# Design review: a minibinder against YncA

The target was the L-amino acid N-acyltransferase YncA from Acidaminobacter.

Target sequence: MAKKPVMVRPATKEDVPAIRQIMQEAFSFYAMKVGISSPGSVQALEETCADIEKQLEEKIILVAEVEGVVAGSVRLEVMADGSVYFSRFGVLNVFKGKKIGDRLMAAVDDYMEDNGFDRLILHTAACLLSLIRFYYSKGFVIVSSDAPRGYTRALLCKHYENTQSQYAVGGSW

Starting binder sequence: MSFEELVAIYERYADALSRMSPEEAFPYRTAGVAMKLAIEDNDYGMLLFTYDLYRAKVEKVLREHG

Predicted structure:
């Protein structure tokens, strides 16, 4: 990994088939781990290439590329209240453990900071402890829960500070 | 299948891919990159999982271009 860097970049239309593959693999695994049996309960699994192409026009989609292969992706949507909604975060199973998710998250942090956004929010199944631990390790905390789709999901929030460089303690020099 | 046997399979696969045009090799690159990274990490479990997942593609390339 150190000598073959993971590159994160905005998605293009050429990435759509790879993004669909990531959705199929990552969210099939997610559905199985959560115990979701209803087909419509995991919308990522129902997406067509046309659906994803349309979302390129409506959302910020980032892809993680390693040696020319798109291995992971995530989507960001700026909400009406100025928060950013994080969704469709997935990594191909064969690239798990290669810090692909870490690199995607770092690029999301850069996006939030570069654009002056202060709240990043997501929902995920509350029962998936490893995923919850991952998000906590990235600075998210659980702020509430609900169950609109028949399983408990946690709402997680990460806060960013927009004025850090101006009056940071010890950082003025 | 041993780690060393899987590495040998990867080496033949990578060699075969290198002799194909980029367009011909494109559907087979994911398996190649994933196996390469698993080998670099000395990760037998991931290497075996990757080979098993993409066995049909690996065997097709080796049969046709190996």
């Amino acid at each position: 990994m150190a000598k073959k860097p993971v590159m994160v970049r905005p998605a293009t239309k050429e990435d759509v088939p790879a993004i669909r593959q990531i959705m199929q693999e990552a969210f099939s695994f997610y559905a199985m781990k959560v115990g979701i049996s209803s087909p419509g309960s995991v919308q990522a699994l129902e997406e067509t290439c046309a659906d994803i192409e349309k979302q390129l026009e409506e959302k910020i989609i980032l892809v993680a590329e390693v040696e020319g292969v798109v291995a992971g992706s995530v989507r960001l949507e700026v909400m009406a209240d100025g928060s950013v909604y994080f969704s469709r975060f997935g990594v191909l199973n064969v690239f798990k453990g290669k810090k692909i998710g870490d690199r995607l998250m770092a690029a999301v942090d850069d996006y939030m900071e570069d654009n002056g956004f202060d709240r990043l929010i997501l929902h995920t199944a509350a029962c998936l402890l490893s995923l919850i631990r991952f998000y906590y390790s990235k600075g998210f905390v659980i702020v509430s829960s609900d169950a609109p789709r028949g399983y408990t999901r946690a709402l997680l929030c990460k806060h960013y500070e927009n004025t850090q460089s101006q009056y940071a303690v010890g950082g003025s020099w | 299948m041993s780690f060393e046997e899987l590495v040998a399979i990867y080496e033949r696969y990578a060699d075969a891919l290198s002799r194909m045009s980029p367009e011909e090799a494109f559907p087979y690159r994911t398996a190649g990159v994933a196996m390469k990274l698993a080998i670099e990490d000395n990760d037998y479990g991931m290497l075996l999982f990757t080979y098993d997942l993409y066995r049909a593609k690996v065997e097709k390339v080796l049969r046709e271009h190996g």

Every structure and every change in binding described here was predicted by computation, not measured.

## The helical face over target V94 and E67

The first candidate was F49V, on helix 3 of the binder, and the verdict was a predicted loss. In the starting design, which served as the first template, F49 rested against target N93 and V94. With valine, the binder could not be placed reliably on the target, perhaps because a short, branched side chain did not reach that surface.

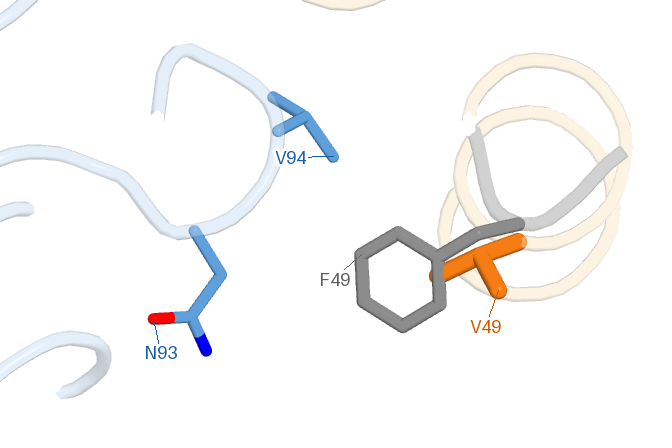
F49V beside target N93 and V94, with the old side chain in gray, the new one in orange and target residues in blue. Throughout, dashed lines are the polar contacts of just the one model drawn; the text counts only contacts that most of the models share.

As a variant of the template, R29K on helix 2 was predicted to bind about equally well. The arginine had donated a hydrogen bond to the backbone of target E67 and leaned on target V69. Lysine kept the V69 contact and the positive charge, and gave up the hydrogen bond at no evident cost. The template stayed as it was.

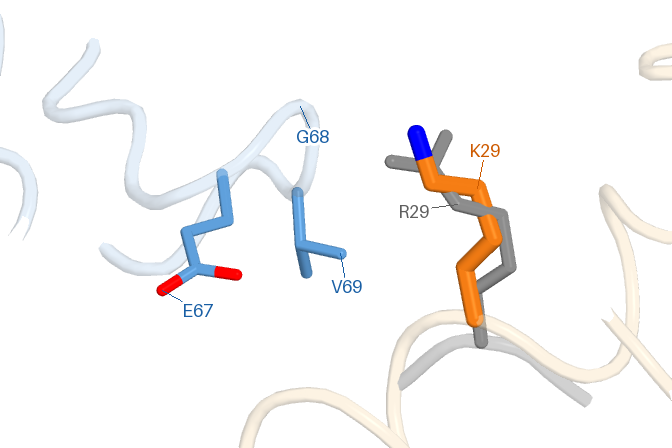
R29K beside target E67, G68 and V69.

With K36Y swapped into helix 2, the binder ended up far weaker in the prediction. K36 had lain against target E67 and formed a salt bridge with it, despite the like charge of target K4 nearby. The tyrosine variant had no dependable binding mode, which suggested that the attraction to E67 was worth more than any relief from that repulsion.

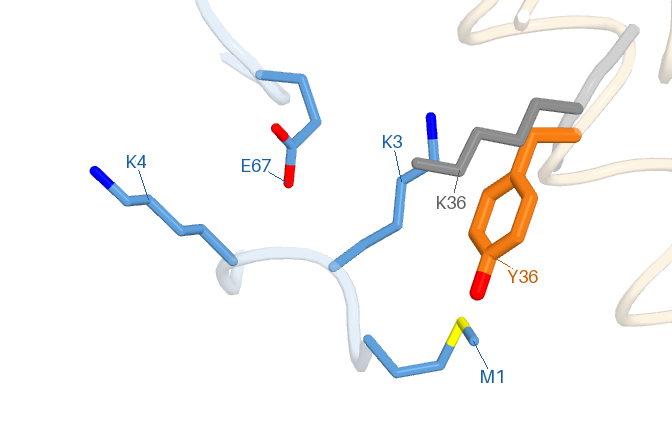
K36Y with target M1, K3, K4 and E67.

L37T, at the next position along, left the binder with much weaker predicted binding. Leucine had made nonpolar contact with target F95 and K98, whereas the threonine variant yielded no trustworthy complex. Threonine is smaller, more polar and less suited to a helix, so it probably covered the ring of F95 poorly.

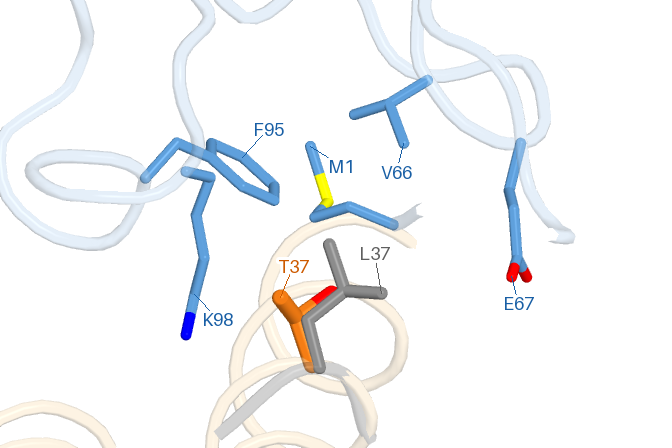
L37T overlaid on the template's pose, with target M1, V66, E67, F95 and K98.

Against this target, L37Y was computed to be favorable. Tyrosine retained leucine's contacts with target F95 and K98, extended to target K3, V66 and E67, and formed a hydrogen bond with E67. Its ring offered a broad nonpolar surface and its hydroxyl a partner for the carboxylate, which plausibly suited this mixed patch. Binder T30 lost touch with target F95, and binder K36 lost its close packing against E67, though not its salt bridge. This candidate became the template.

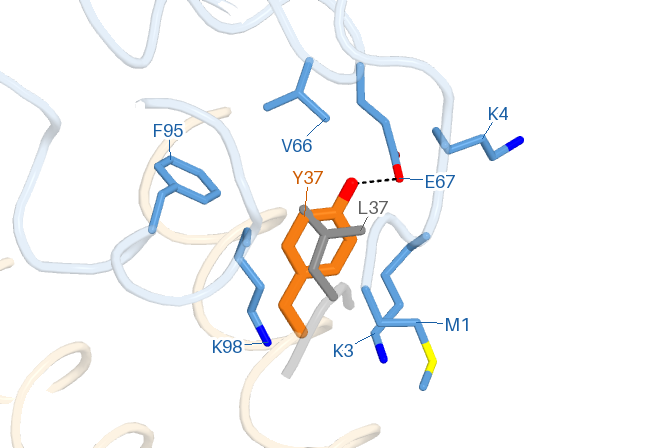
L37Y among target K3, K4, V66, E67, F95 and K98.

Swapping F49L into the new template was predicted to weaken binding greatly. Here binder F49 touched target F29 as well as N93 and V94, and the leucine variant found no well-defined position. Leucine preserved the hydrophobic character, so this particular template seemed to depend on the reach or flat shape of the ring.

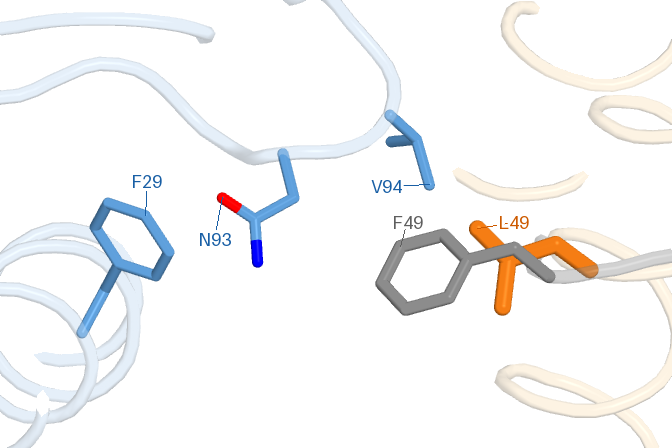
F49L facing target F29, N93 and V94.

Next came binder R29F, and the verdict was a large predicted loss. The arginine's contact in this template was a hydrogen bond to the backbone of target E67, which a phenylalanine side chain cannot donate. No reliable structure emerged to show the consequences, but the position appeared to prefer a flexible, positively charged residue to a rigid nonpolar ring.

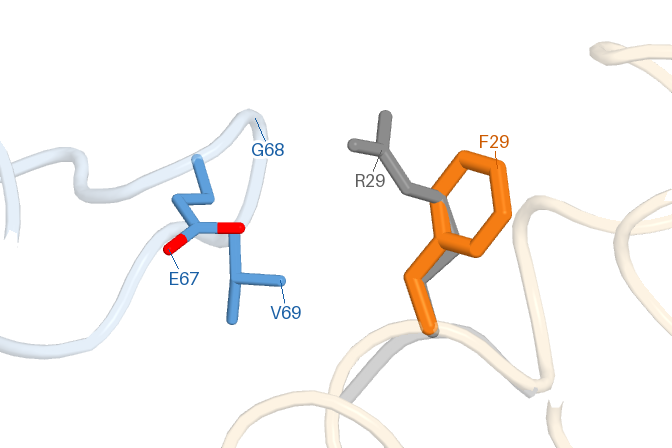
R29F overlaid on the template's pose, near target E67, G68 and V69.

## Around target E25 and F95

As a variant of the template, Y54V on helix 3 was a far weaker predicted binder. Y54 had lain across target E25 and V94 and formed a hydrogen bond with E25. The valine variant could not be positioned with any certainty, and its side chain was probably too short to span the polar and nonpolar parts of that surface.

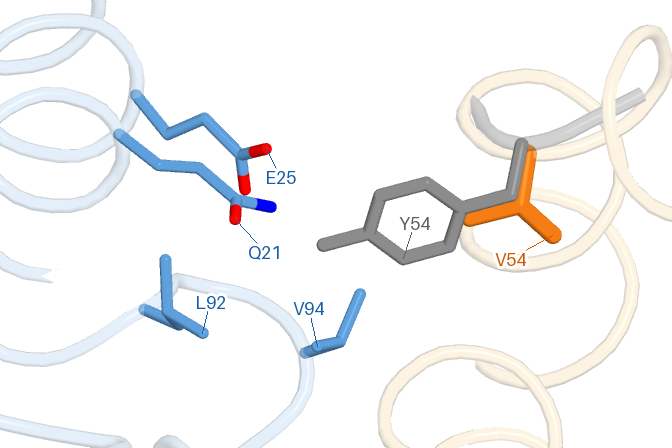
Y54V overlaid on the template's pose, with target Q21, E25, L92 and V94.

With Y37W swapped in, the binder ended up weaker in the prediction. Tryptophan still met target V66, F95 and K98 and still donated a hydrogen bond to target E67, but it lacked tyrosine's packing against target K3 and E67. On helix 3, binder Y54 also lost its hydrogen bond to target E25. The larger ring apparently had suitable chemistry but a poorer fit, and Y37 was retained.

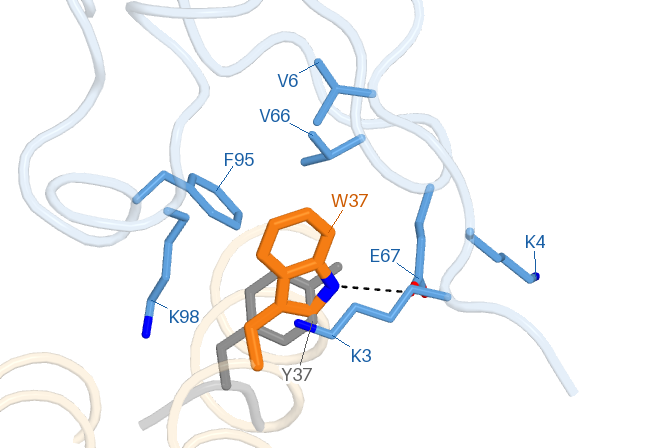
Y37W among target K3, K4, V6, V66, E67, F95 and K98.

Y54H left the binder with far lower expected affinity. In place of tyrosine's contacts with target E25 and V94, there was no credible bound arrangement to inspect. Histidine is aromatic and can form hydrogen bonds, but it is shorter and more polar. Together with Y54V, this pointed to a need for tyrosine's length and nonpolar area.

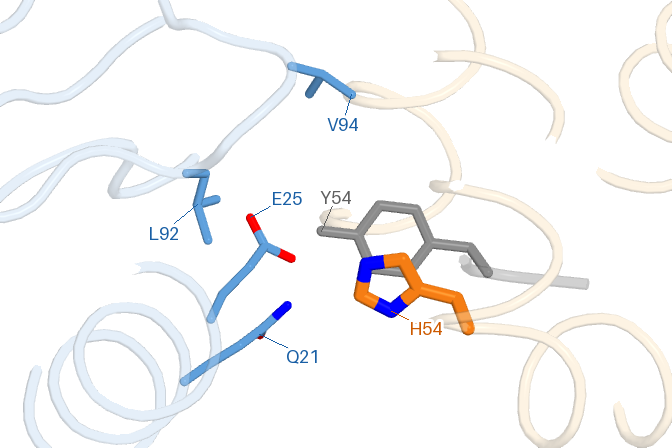
Y54H near target Q21, E25, L92 and V94.

Against this target, V33D on helix 2 was computed to be strongly unfavorable. V33 had nestled among target E67, V69 and F95, and the aspartate variant had no convincing placement. The likely cause was the cost of burying a charge against two hydrophobic residues, compounded by repulsion from E67.

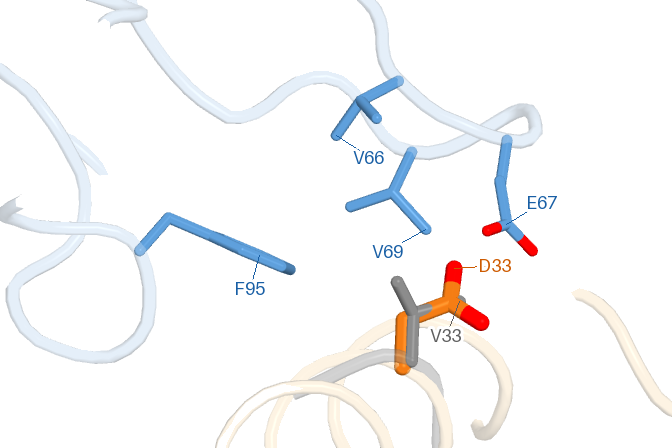
V33D overlaid on the template's pose, with target V66, E67, V69 and F95.

Swapping in L53Q on helix 3 was predicted to make a stronger binder. Leucine had only grazed target E25 and V94, whereas the glutamine amide formed a hydrogen bond with E25. Binder Y54 gave up its own bond to E25, and binder Y37 lost contact with target K98. A polar donor seemingly made better use of a site beside a carboxylate than a loosely engaged hydrocarbon did. The template now carried L37Y/L53Q.

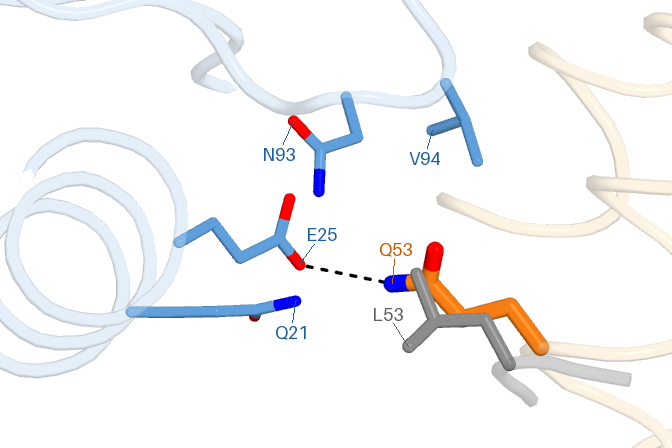
L53Q with target Q21, E25, N93 and V94.

## The rim near target V69 and the binder's tail

The pair F26R/R29K was evaluated on helix 2, and the verdict was a predicted gain. Neither residue at position 26 held a lasting contact with the target. R29 had by now been bonded to the backbone of target G68 while touching G68 and V69; K29 bonded to the backbone of target E67 and kept V69. Farther along the helix, binder E40 and D41 gained salt bridges to target K4.

R29K alone had been neutral, but on an earlier template, so neither mutation could be given the credit. Both were carried forward.

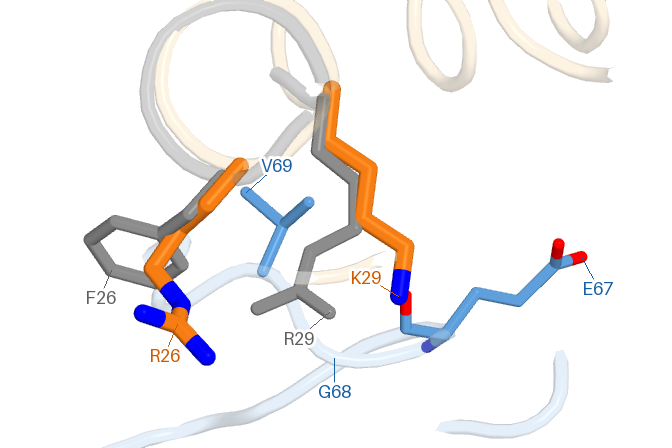
F26R/R29K with target E67, G68 and V69.

As a variant of that template, G66S was predicted to be about as effective a binder. This last residue of the binder lay in a loop and had no persistent contact with the target as either glycine or serine, consistent with the lack of effect. It was not adopted.

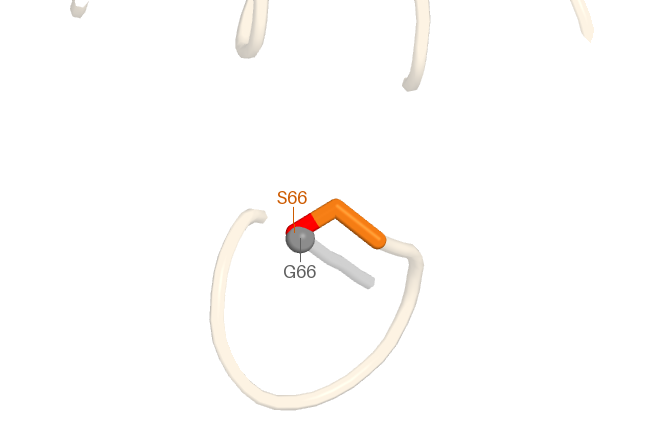
G66S, with no target residue near enough to be drawn.

## Helix 2 from target V94 to the N-terminus

With A34L swapped in, the binder ended up with far weaker modelled binding. Alanine had sat against target V94 and F95. Leucine kept both and added target L92, while binder M46 picked up target N93. However, binder K29 came away from target V69, V33 from target F95, and Y37 from target K4. The larger side chain probably acted as a wedge, gaining local contact while unseating the rest of helix 2.

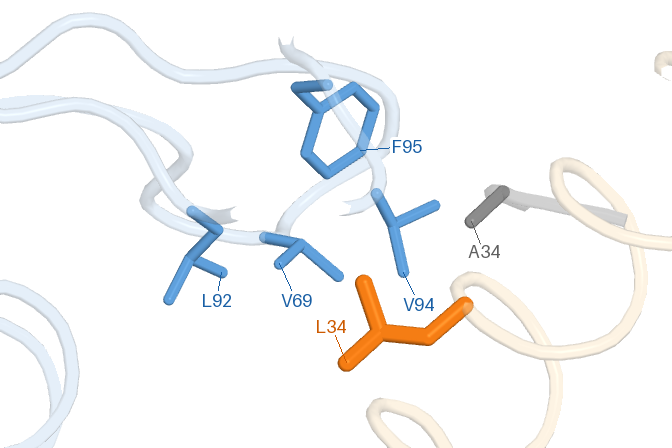
A34L against target V69, L92, V94 and F95.

K36W/E40Y left the design a much weaker predicted binder. The salt bridges from binder K36 to target E67 and from binder E40 to target K4 gave way to packing of W36 against target M1 and Y40 against target K3. Binder Y37 gained contact with K3 and a hydrogen bond to the K4 backbone, and binder D41 paired with K3. At the same time, Y37 lost its hold on target E67 and F95.

Contacts with the target's N-terminus appeared to be a poor exchange for those lost. The result echoed K36Y, although the effects of the two mutations could not be separated.

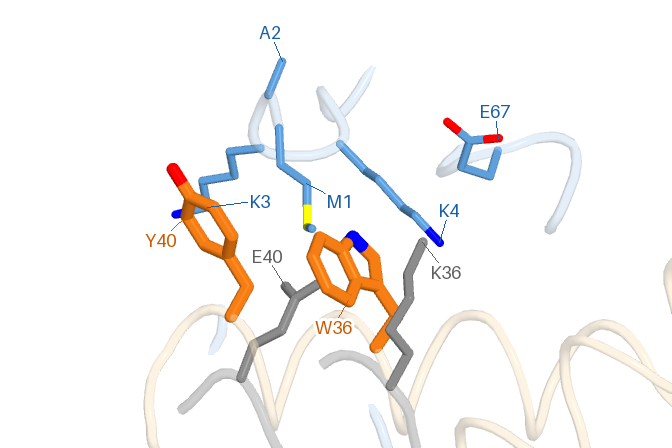
K36W/E40Y with target M1, A2, K3, K4 and E67.

## The edge at target N93 and the outlying helix

On the current template, F49L was computed to have essentially no effect on binding. Phenylalanine had rested on target N93 and V94, and leucine only brushed them. The same mutation had been very costly earlier, when F49 also touched target F29. The intervening mutations may have made the binder less reliant on this ring, though the contacts did not settle the matter. F49 stayed.

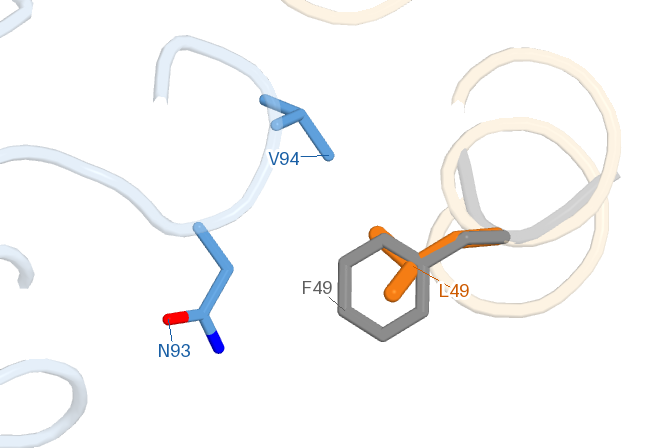
F49L beside target N93 and V94.

Swapping in R19K on helix 1 was predicted to leave binding about the same. The mutation conserved the charge, and neither side chain engaged the target consistently. The template was unchanged.

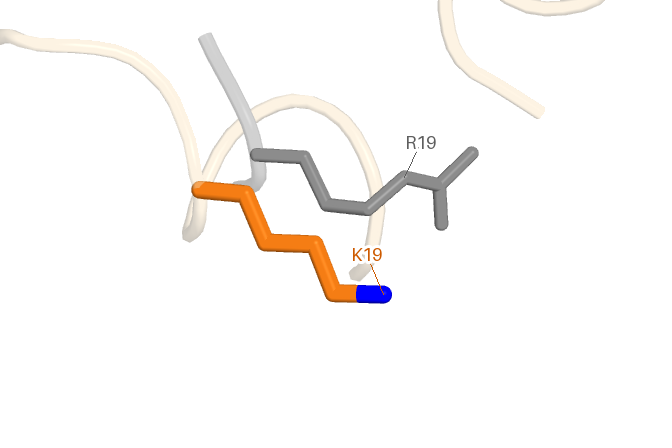
R19K, with no target residue close enough to appear.

## The whole interface

The best design was F26R/R29K/L37Y/L53Q. It was predicted to bind far better than the starting design, and its interface was modelled with confidence.

Final binder sequence: MSFEELVAIYERYADALSRMSPEEARPYKTAGVAMKYAIEDNDYGMLLFTYDQYRAKVEKVLREHG

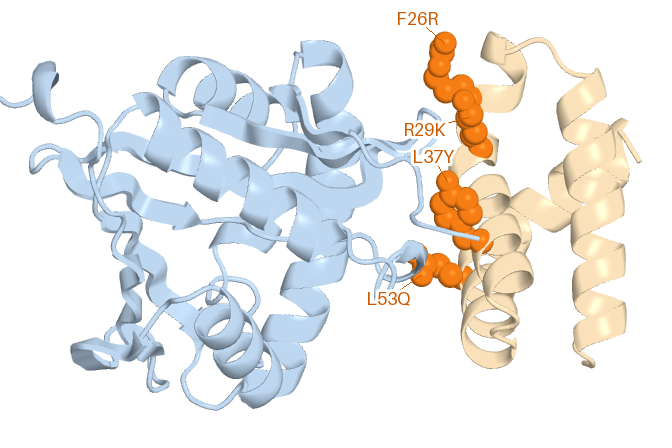
The final complex, with the target in pale blue, the binder in pale orange and the side chains that differ from the start as orange spheres.

The predictions favored a snug nonpolar center over target V69, V94 and F95. On the binder, that meant a hydrophobic residue at 33 and a small one at 34, supported by T30, M46 and T50, which were never varied. Tyrosine was the best residue tried at 37, where it joined target F95 to E67, and at 54, where it covered target V94 and ended up hydrogen-bonded to target Q21. Phenylalanine was the safest choice at 49, although its importance depended on the template.

Around that center, the predictions favored complementary polar groups: lysine or arginine at binder position 29 for the target backbone near E67, lysine at 36 for the E67 carboxylate, and glutamine at 53 for target E25. Binder E40 and D41 paired with target K4, and D41 also with target K98, though neither was tested alone. The changes to avoid, by these predictions, were a negative charge at 33, added bulk at 34, threonine or tryptophan at 37, shorter side chains at 54, and aromatic rings in place of the basic residues at 29 and 36.